Biochemist: Two sequences first.
Target, a bacterial sensory transduction regulator family protein from Actinomycetes, possibly one domain of it: MRVEAFVCRKPDENHEGVYRFLLNRNRRLYGVAYTLDNVGDIYLVGRMSLASVDAEEIDRVLGQVLEAVDSDFNTLLELGFRSSIQKSGNGGCRAVNR
Starting binder, a nanobody of 116 residues, numbered sequentially along the chain: EVQLVESGGGLVQAGGSLRLSCAASGSTDIVLLTGWYRQAPGKQRVVVASIRIDGTTSYSNSVKGRFTISRDNAKNTVYLQMNSLKPEDTAVYYCWLIYDNNFLYWGQGTQVTVSS

Folding the sequences together gives this model.
């Protein structure tokens, strides 16, 4: 089964810089990857077998997603939302919806 | 917009009990899998309990026999009953869920502090 986690909306600016960052991060992720949806919103996608799901499988997928978001969120803000941060202090990028 | 809101955290003495709640809103999709993870300062995130749509539960070894996960589908709420609490259970506890549309969500966390 595919598992998808929303990271943030389409960047306002510096799309090349953001996408290079995401592609480079994907090289260091295990079992999950950054992706774009049809409108350019940024997701993390992983795979989990629901039939064999146990604590280790959940830890692997969930831990990678959460660690990546925690590690990368401020960098995504700085790269793709700098103008919004200067205006409002916290920009338009929201880390993963709960 | 999907929101998960944890509650029930706080300060408790060792040997005590707390009950965490997580209310989910913003979706009519079916929850396939939901549970809790915790993170103490400077430590890895660890899934502590999960419950599947069929009611099957899973627990980490460190909490088996002390913690019980349950859910109330009518209220879209999952619970973690934490008994016989120890100082090593001190952490921020987060709920999470995966809907049948494959999307994963998690909450903002609630602090649990167990004093000796």
């Amino acid at each position: 089964m595919r598992v998808e986690a929303f990271v943030c909306r389409k960047p306002d600016e510096n799309h090349e810089g953001v996408y290079r960052f995401l592609l480079n991060r994907n090289r260091r992720l295990y079992g999950v990857a950054y992706t774009l949806d049809n409108v350019g919103d940024i997701y993390l996608v992983g795979r989990m077998s629901l039939a064999s799901v146990d604590a280790e499988e959940i830890d692997r997928v969930l831990g990678q997603v959460l660690e990546a978001v925690d590690s990368d969120f401020n960098t995504l803000l700085e790269l793709g939302f700098r103008s919004s941060i200067q205006k409002s202090g916290n920009g338009g990028c929201r880390a993963v919806n709960r | 917009e999907v929101q998960l809101v944890e509650s029930g955290g706080g300060l408790v003495q060792a040997g005590g009990s707390l009950r965490l709640s997580c209310a989910a809103s913003g979706s009519t999709d079916i929850v396939l899998l939901t549970g809790w993870y915790r993170q103490a300062p400077g430590k890895q995130r660890v899934v502590v309990a999960s419950i599947r749509i069929d009611g099957t539960t899973s627990y980490s070894n460190s909490v088996k026999g002390r913690f019980t996960i349950s859910r109330d589908n009518a209220k879209n709420t999952v619970y973690l009953q934490m008994n016989s609490l120890k100082p090593e259970d001190t952490a921020v506890y987060y709920c999470w869920l995966i809907y049948d549309n494959n999307f994963l969500y998690w909450g903002q966390g609630t602090q649990v502090t167990v004093s000796s």
What surface does the binder meet?

Structural biologist: A largely greasy one with charged edges. The target offers strand residues M1 to F6, Y43, M48 and R94, a helical face with I58, L62, V65 and L66, acidic D59, E67 and D70, and a loop from L50 to D54. On the binder, CDR3 does much of the work: W96, I98 and L104 cover apolar target residues, while N102 and L104 pair backbone to backbone with the target's E4. Framework W106, Y37, V47 and R45 hold the helix side, and R45 also forms salt bridges. These structures and outcomes are computed, not measured, so every statement about binding is a prediction.

Biochemist: The starting design is our first reference. Trial 1 joins two CDR3 substitutions, I98Q+F103Y. What happens?

Structural biologist: The pair is predicted to bind far worse, so the reference stays. I98 had covered the target's M1, V3 and M48, and F103 its E4 and Y43; the variant has no reliable pose. Polar glutamine probably suits that apolar patch poorly, but the two effects can't be separated.

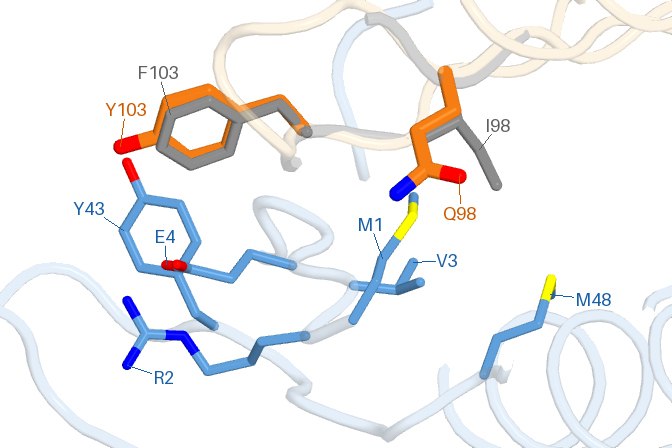
Trial 1: I98Q and F103Y laid onto the earlier design's pose, near target M1, R2, V3, E4, Y43 and M48; old side chains are gray, new ones orange, target residues blue. Only one of the repeated predictions is pictured each time, with dashes for its possible hydrogen bonds; some don't hold up in repeat predictions, and the text doesn't count them.

Biochemist: Trial 2 changes position 98 alone, I98T.

Structural biologist: It is expected to be a far weaker binder, and the reference is unchanged. Isoleucine's contacts with M1, V3 and M48 can't be traced in the variant, whose placement is unreliable. Threonine is smaller and more polar, which likely costs greasy contact here.

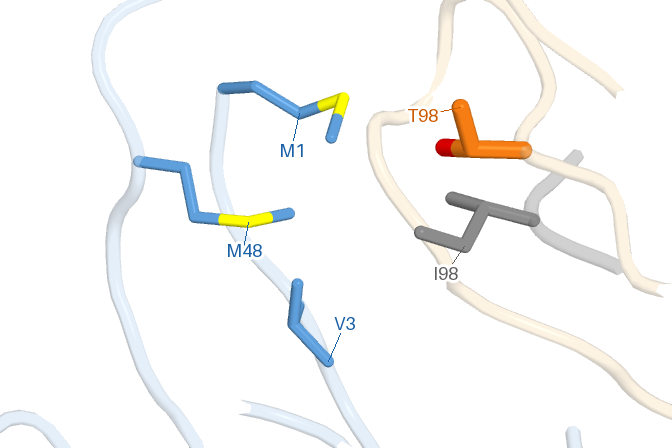
Trial 2: I98T, with target M1, V3 and M48.

Biochemist: Trial 3 is F103N+L104T, neighbours in CDR3.

Structural biologist: Predicted binding is much weaker, and the reference holds. F103 had rested on the target's E4 and Y43, and L104 on V3, A5 and L62. With both replaced, the model finds no dependable arrangement. Two apolar side chains became polar ones, a plausible reason, though the blame can't be divided.

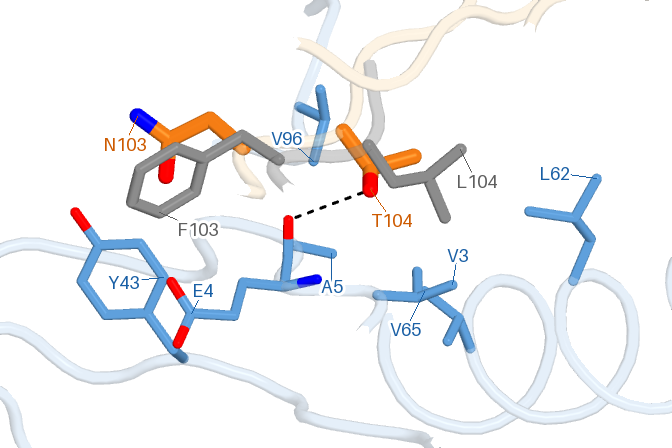
Trial 3: F103N and L104T, with target V3, E4, A5, Y43, L62, V65 and V96.

Biochemist: Trial 4 is N102L, at the CDR3 residue facing the target's R2.

Structural biologist: That substitution is predicted to impair binding severely, so it is dropped. The backbone pairing with E4 survives, but L102 sits against M1 instead of R2, and I98 loses its own contact with M1. Leucine's side chain can't hydrogen-bond, so it is probably a poor partner for charged R2.

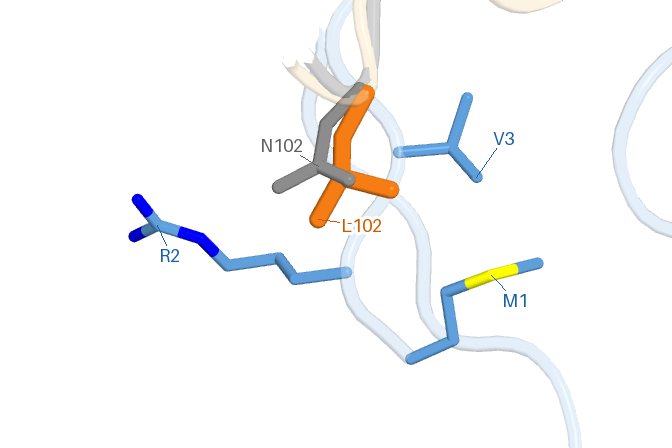
Trial 4: N102L, with target M1, R2 and V3.

Biochemist: Trial 5 is F103V+L104F.

Structural biologist: Much worse again, by prediction; the reference remains. V103 only grazes E4 and no longer reaches Y43. F104 keeps its backbone pairing with E4 and gains V65 and L66, but gives up V3. Elsewhere, L32 leaves M1, W106 leaves A5, and R45 loses its salt bridge with E67. The bulkier F104 may disturb its surroundings, but the trial doesn't isolate it.

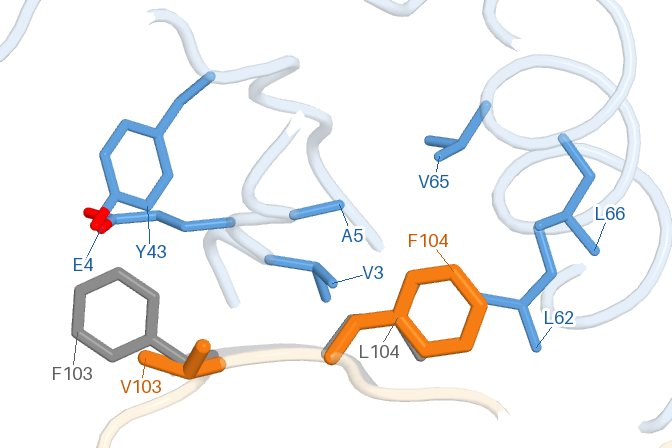
Trial 5: F103V and L104F, with target V3, E4, A5, Y43, L62, V65 and L66.

Biochemist: Trial 6 moves to CDR2 with R52F.

Structural biologist: Predicted binding is about the same, and the reference is kept. R52's side chain had hydrogen-bonded to the backbone of the target's L50 and V53. F52 lies against V53 instead, while the binder's S58 gains a hydrogen bond to the backbone of A55. Apolar contact seems able to stand in for the lost polar ones.

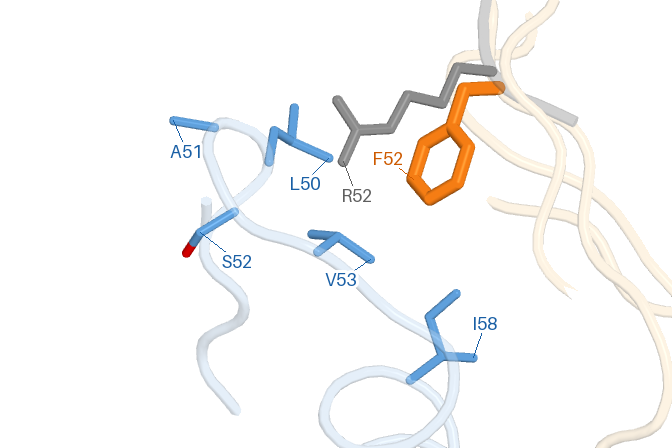
Trial 6: R52F, with target L50, A51, S52, V53 and I58.

Biochemist: Trial 7 pairs R52M with N102Y.

Structural biologist: The double variant is predicted to bind worse, so neither substitution is retained. M52 makes only a slight contact with L50, in place of two hydrogen bonds. Y102 keeps R2 and the E4 backbone pairing and adds M1, but I98 loses M1. The gain at 102 may simply displace I98; how much each change costs is unresolved.

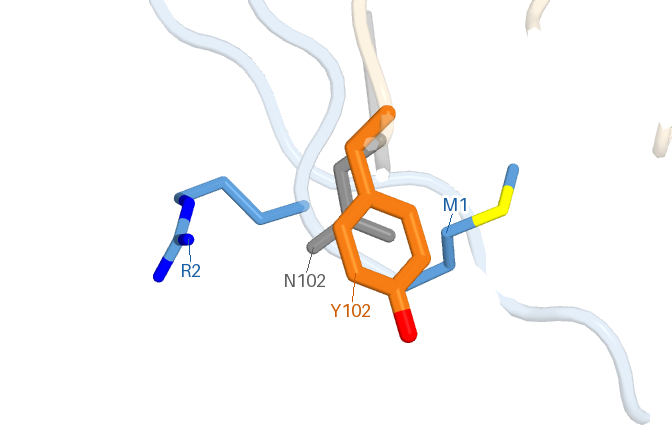
Trial 7: N102Y, with target M1 and R2.

Biochemist: Trial 8 is R52A+I98V.

Structural biologist: It is expected to be a much weaker binder, leaving the reference in place. A52 has no lasting contact with the target. V98 still touches V3 but misses M1 and M48, and W106 loses V69. Both new side chains are shorter than the old, which probably leaves less contact, though their shares are unknown.

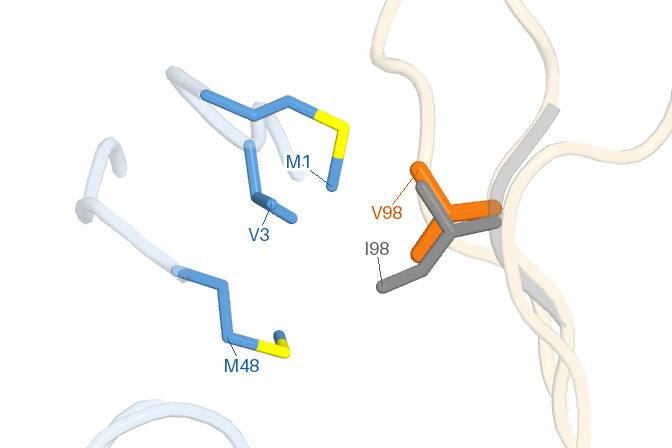
Trial 8: I98V, with target M1, V3 and M48.

Biochemist: Trial 9 is R52K+Y105N, the second substitution being at the end of CDR3.

Structural biologist: This pair is predicted to improve binding, so both substitutions carry forward into a new reference. K52 keeps a positive charge and hydrogen-bonds to the backbone of L50 and A51. Y105 had no steady contact, whereas N105 hydrogen-bonds to the target's R94, which W106 now also touches. The new polar contact may help, but credit can't be split.

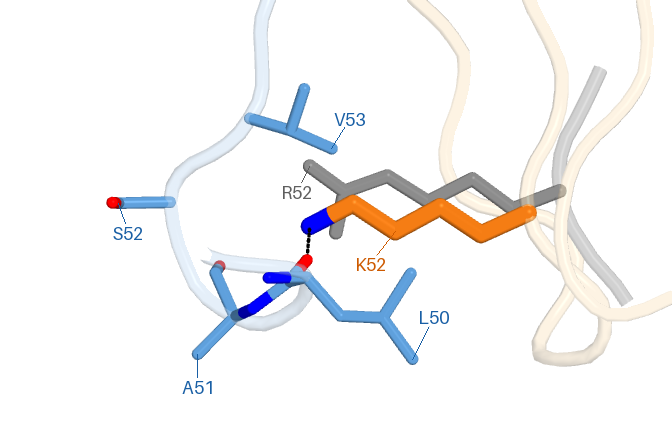
Trial 9: R52K, with target L50, A51, S52 and V53.

Biochemist: On that reference, trial 10 tries S58F in CDR2 with F103H in CDR3.

Structural biologist: No real change is predicted, and the reference stands. F58 swaps a hydrogen bond to the backbone of A55 for contact with V53. H103 stays on E4 but leaves Y43, and K52 loses its bond to the backbone of A51. Gains and losses may balance; the contacts don't settle it.

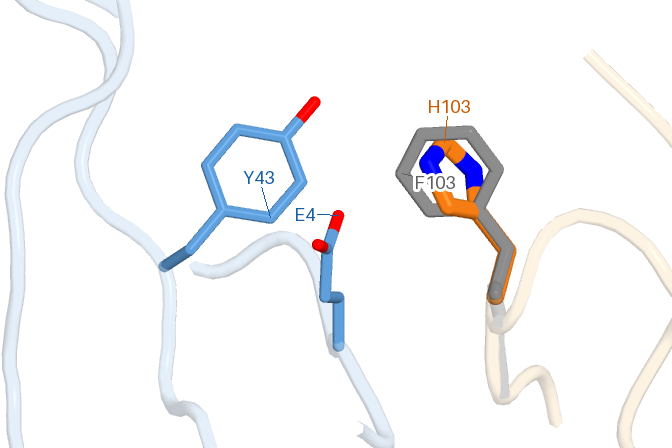
Trial 10: F103H, with target E4 and Y43.

Biochemist: Trial 11 is Y59P+I98T, one substitution in CDR2 and one in CDR3.

Structural biologist: Predicted binding is far weaker, and neither substitution is adopted. Y59 had only brushed A55, while I98 covered M1, V3 and M48. The variant settles into no trustworthy pose. I98T had a similarly large predicted cost by itself, so the less polar isoleucine again looks preferable; the effect of Y59P stays hidden.

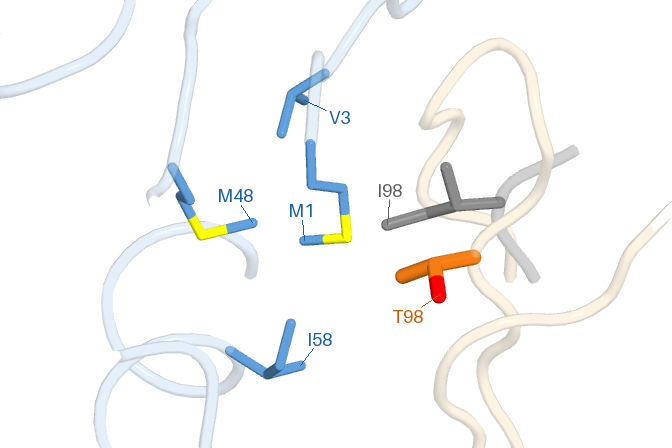
Trial 11: I98T, with target M1, V3, M48 and I58.

Biochemist: Trial 12 is L32G in CDR1.

Structural biologist: It is predicted to bind worse, so L32 stays. The leucine had touched M1 and L50 only lightly, and glycine reaches neither. K52 shifts too, exchanging its hydrogen bond to the backbone of L50 for one to V53, which it also contacts. Removing an apolar side chain is the likely cost.

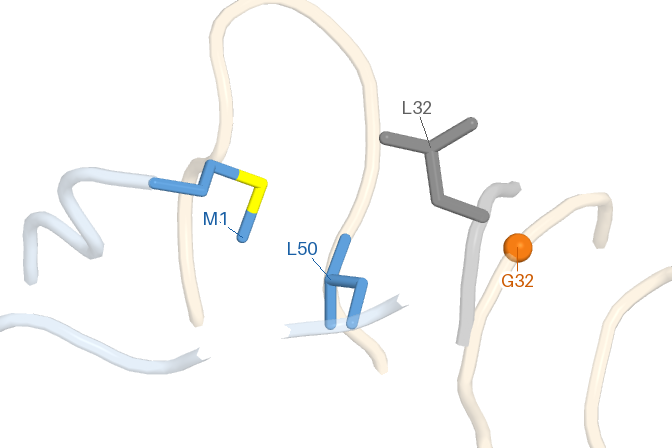
Trial 12: L32G, with target M1 and L50.

Biochemist: Trial 13 puts arginine at that position and alters CDR3 as well: L32R+L104I.

Structural biologist: The combination is predicted to impair binding, and the reference is unchanged. I104 reproduces every listed contact of L104, with V3, A5, L62 and the E4 backbone. R32 loses the light touch on M1 and L50, while framework Y94 gains N97. A charged side chain may suit that apolar edge poorly, but L104I can't be cleared of blame.

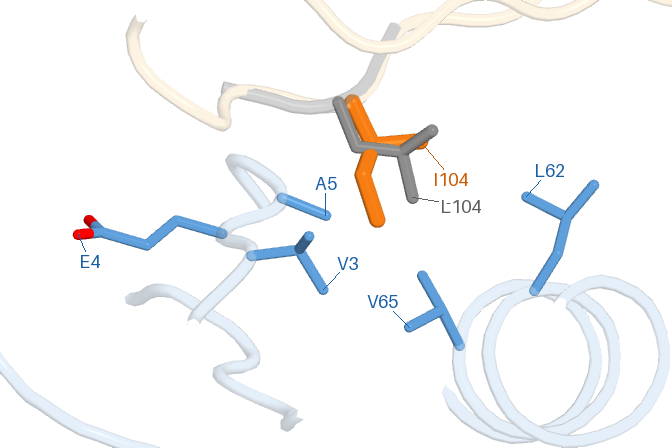
Trial 13: L104I, with target V3, E4, A5, L62 and V65.

Biochemist: Trial 14 is a single substitution, F103M.

Structural biologist: Predicted binding is stronger, and M103 joins the reference. Methionine touches the same two target residues as phenylalanine, E4 and Y43, and Y94 gains contact with N97. The improvement belongs to this substitution, but those contacts barely explain it.

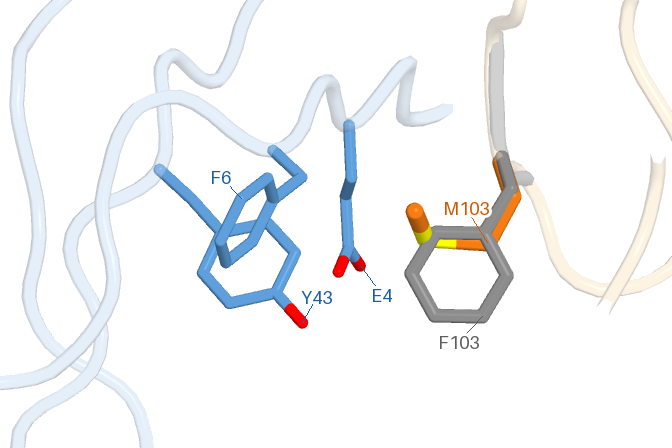
Trial 14: F103M, with target E4, F6 and Y43.

Biochemist: Trial 15 joins K52N and M103L.

Structural biologist: This double variant is expected to be a weaker binder, so K52 and M103 remain. N52 has no steady contact, and L103 only skims E4 and Y43. L32 also leaves L50, even though Y37 gains L62 and R45 a salt bridge with E67. Asparagine is shorter and uncharged, a possible reason, but the two losses are entangled.

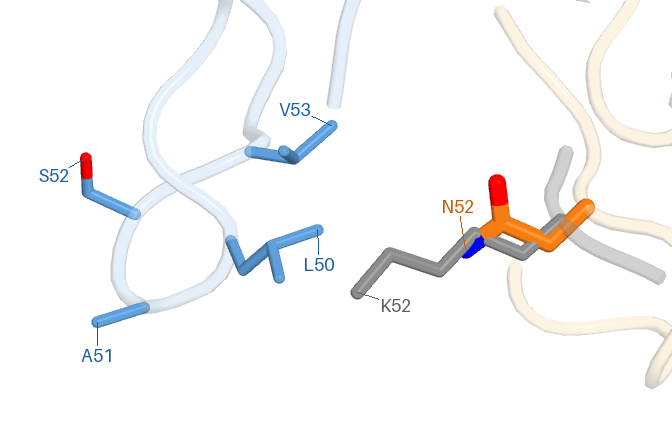
Trial 15: K52N, with target L50, A51, S52 and V53.

Biochemist: Trial 16 changes adjacent CDR2 residues, S58I+Y59F.

Structural biologist: The pair is predicted to bind better, and both substitutions enter the reference. S58 had only grazed D54 and A55; I58 sits firmly against them and V53. F59 lightly touches A55. K52 gains contact with L50, and N102 hydrogen-bonds to R2, side chain and backbone. These outweigh I98's loss of M48 and N105's loss of its bond to R94. Added apolar surface probably helps, but the pair is untested separately.

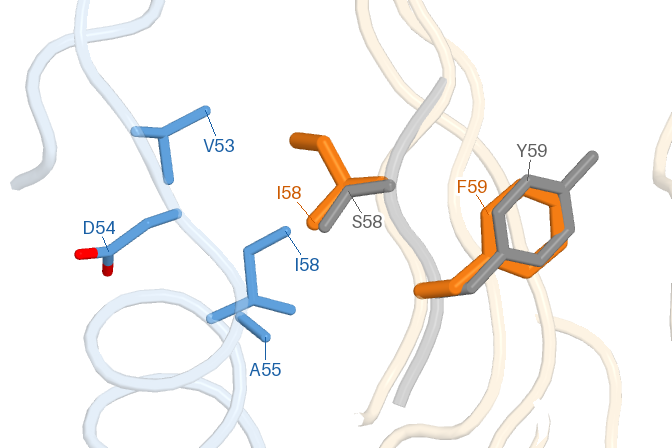
Trial 16: S58I and Y59F, with target V53, D54, A55 and I58.

Biochemist: Trial 17 is S50D, also in CDR2.

Structural biologist: It is predicted to bind far worse, and the substitution is discarded. S50 had lightly touched the target's I58; with aspartate, the model gives no dependable pose. A negative charge beside an apolar residue, on a surface that also carries acidic groups, is a likely problem.

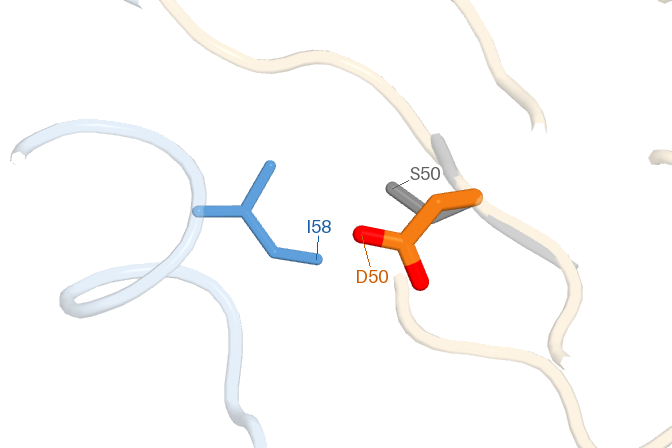
Trial 17: S50D laid onto the earlier design's pose, with target I58.

Biochemist: Trial 18 is L33F in CDR1.

Structural biologist: Predicted binding is essentially level, so the reference keeps L33. F33 adds M48, L50 and V53 to the existing contact with the target's I58, which the binder's I58 now also meets. But N102 loses its hydrogen bond to the side chain of R2 and its contact with E4's side chain. Those losses may offset the larger aromatic surface.

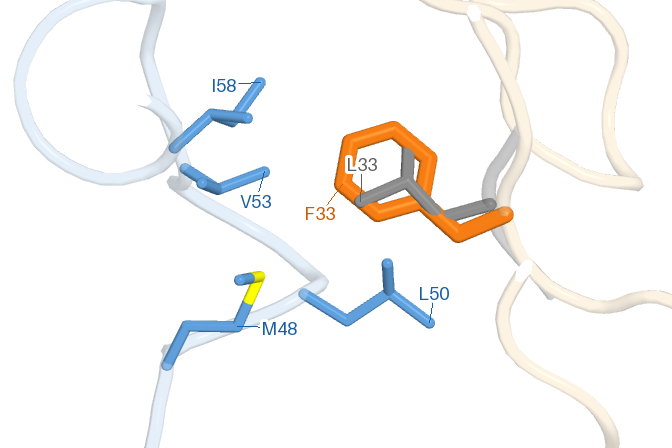
Trial 18: L33F, with target M48, L50, V53 and I58.

Biochemist: Trial 19 returns to position 32 with L32W.

Structural biologist: It comes out about equal in predicted binding and isn't carried forward. W32 makes firmer contact with M1 and L50, and N105 regains its hydrogen bond to R94. Against that, I98 loses M1, and N102 loses the same two contacts as in trial 18. The larger apolar surface probably buys no net gain.

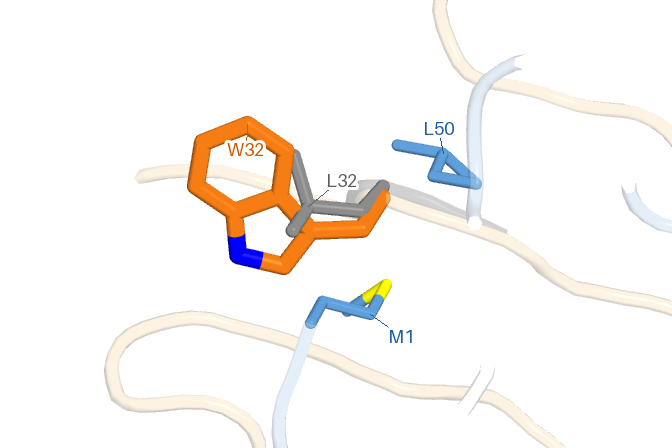
Trial 19: L32W, with target M1 and L50.

Biochemist: That is the last trial. Which design is best overall?

Structural biologist: The reference from trial 16, carrying R52K, S58I, Y59F, F103M and Y105N. It is predicted to bind far better than the starting design.
Final binder: EVQLVESGGGLVQAGGSLRLSCAASGSTDIVLLTGWYRQAPGKQRVVVASIKIDGTTIFSNSVKGRFTISRDNAKNTVYLQMNSLKPEDTAVYYCWLIYDNNMLNWGQGTQVTVSS

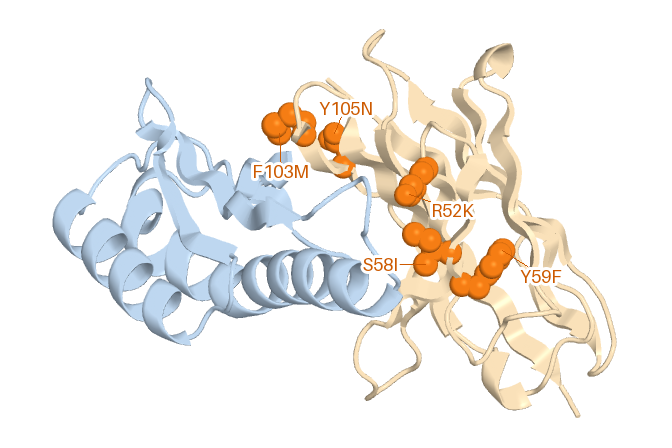
The whole final complex, target pale blue and binder pale orange, with the side chains that differ from the start as orange spheres.

Biochemist: So what does this target want from a binder?

Structural biologist: The predictions favor an apolar core with polar contacts at its edges. In CDR3, position 98 wants isoleucine against M1 and V3: threonine alone is costly, and glutamine and valine fare badly in company. Position 102 favors asparagine beside R2, and leucine there is best avoided. Methionine is the best choice seen at 103. L104 should probably stay, since every trial that changes it does worse, though always with a partner.

Biochemist: And outside CDR3?

Structural biologist: At 52, lysine reaching the loop backbone belongs to the best design, but phenylalanine matches arginine, so a hydrogen bond isn't strictly required. Isoleucine at 58 and phenylalanine at 59 are favored as a pair. Position 32 wants an apolar side chain: glycine is worse, tryptophan no better than leucine. L33 tolerates phenylalanine. Avoid aspartate at 50. W96, W106, Y37, V47 and R45 also carry the modelled interface, W106 on the apolar helix face and R45 in a salt bridge with D70, but no trial alters them, so keeping them is the cautious choice.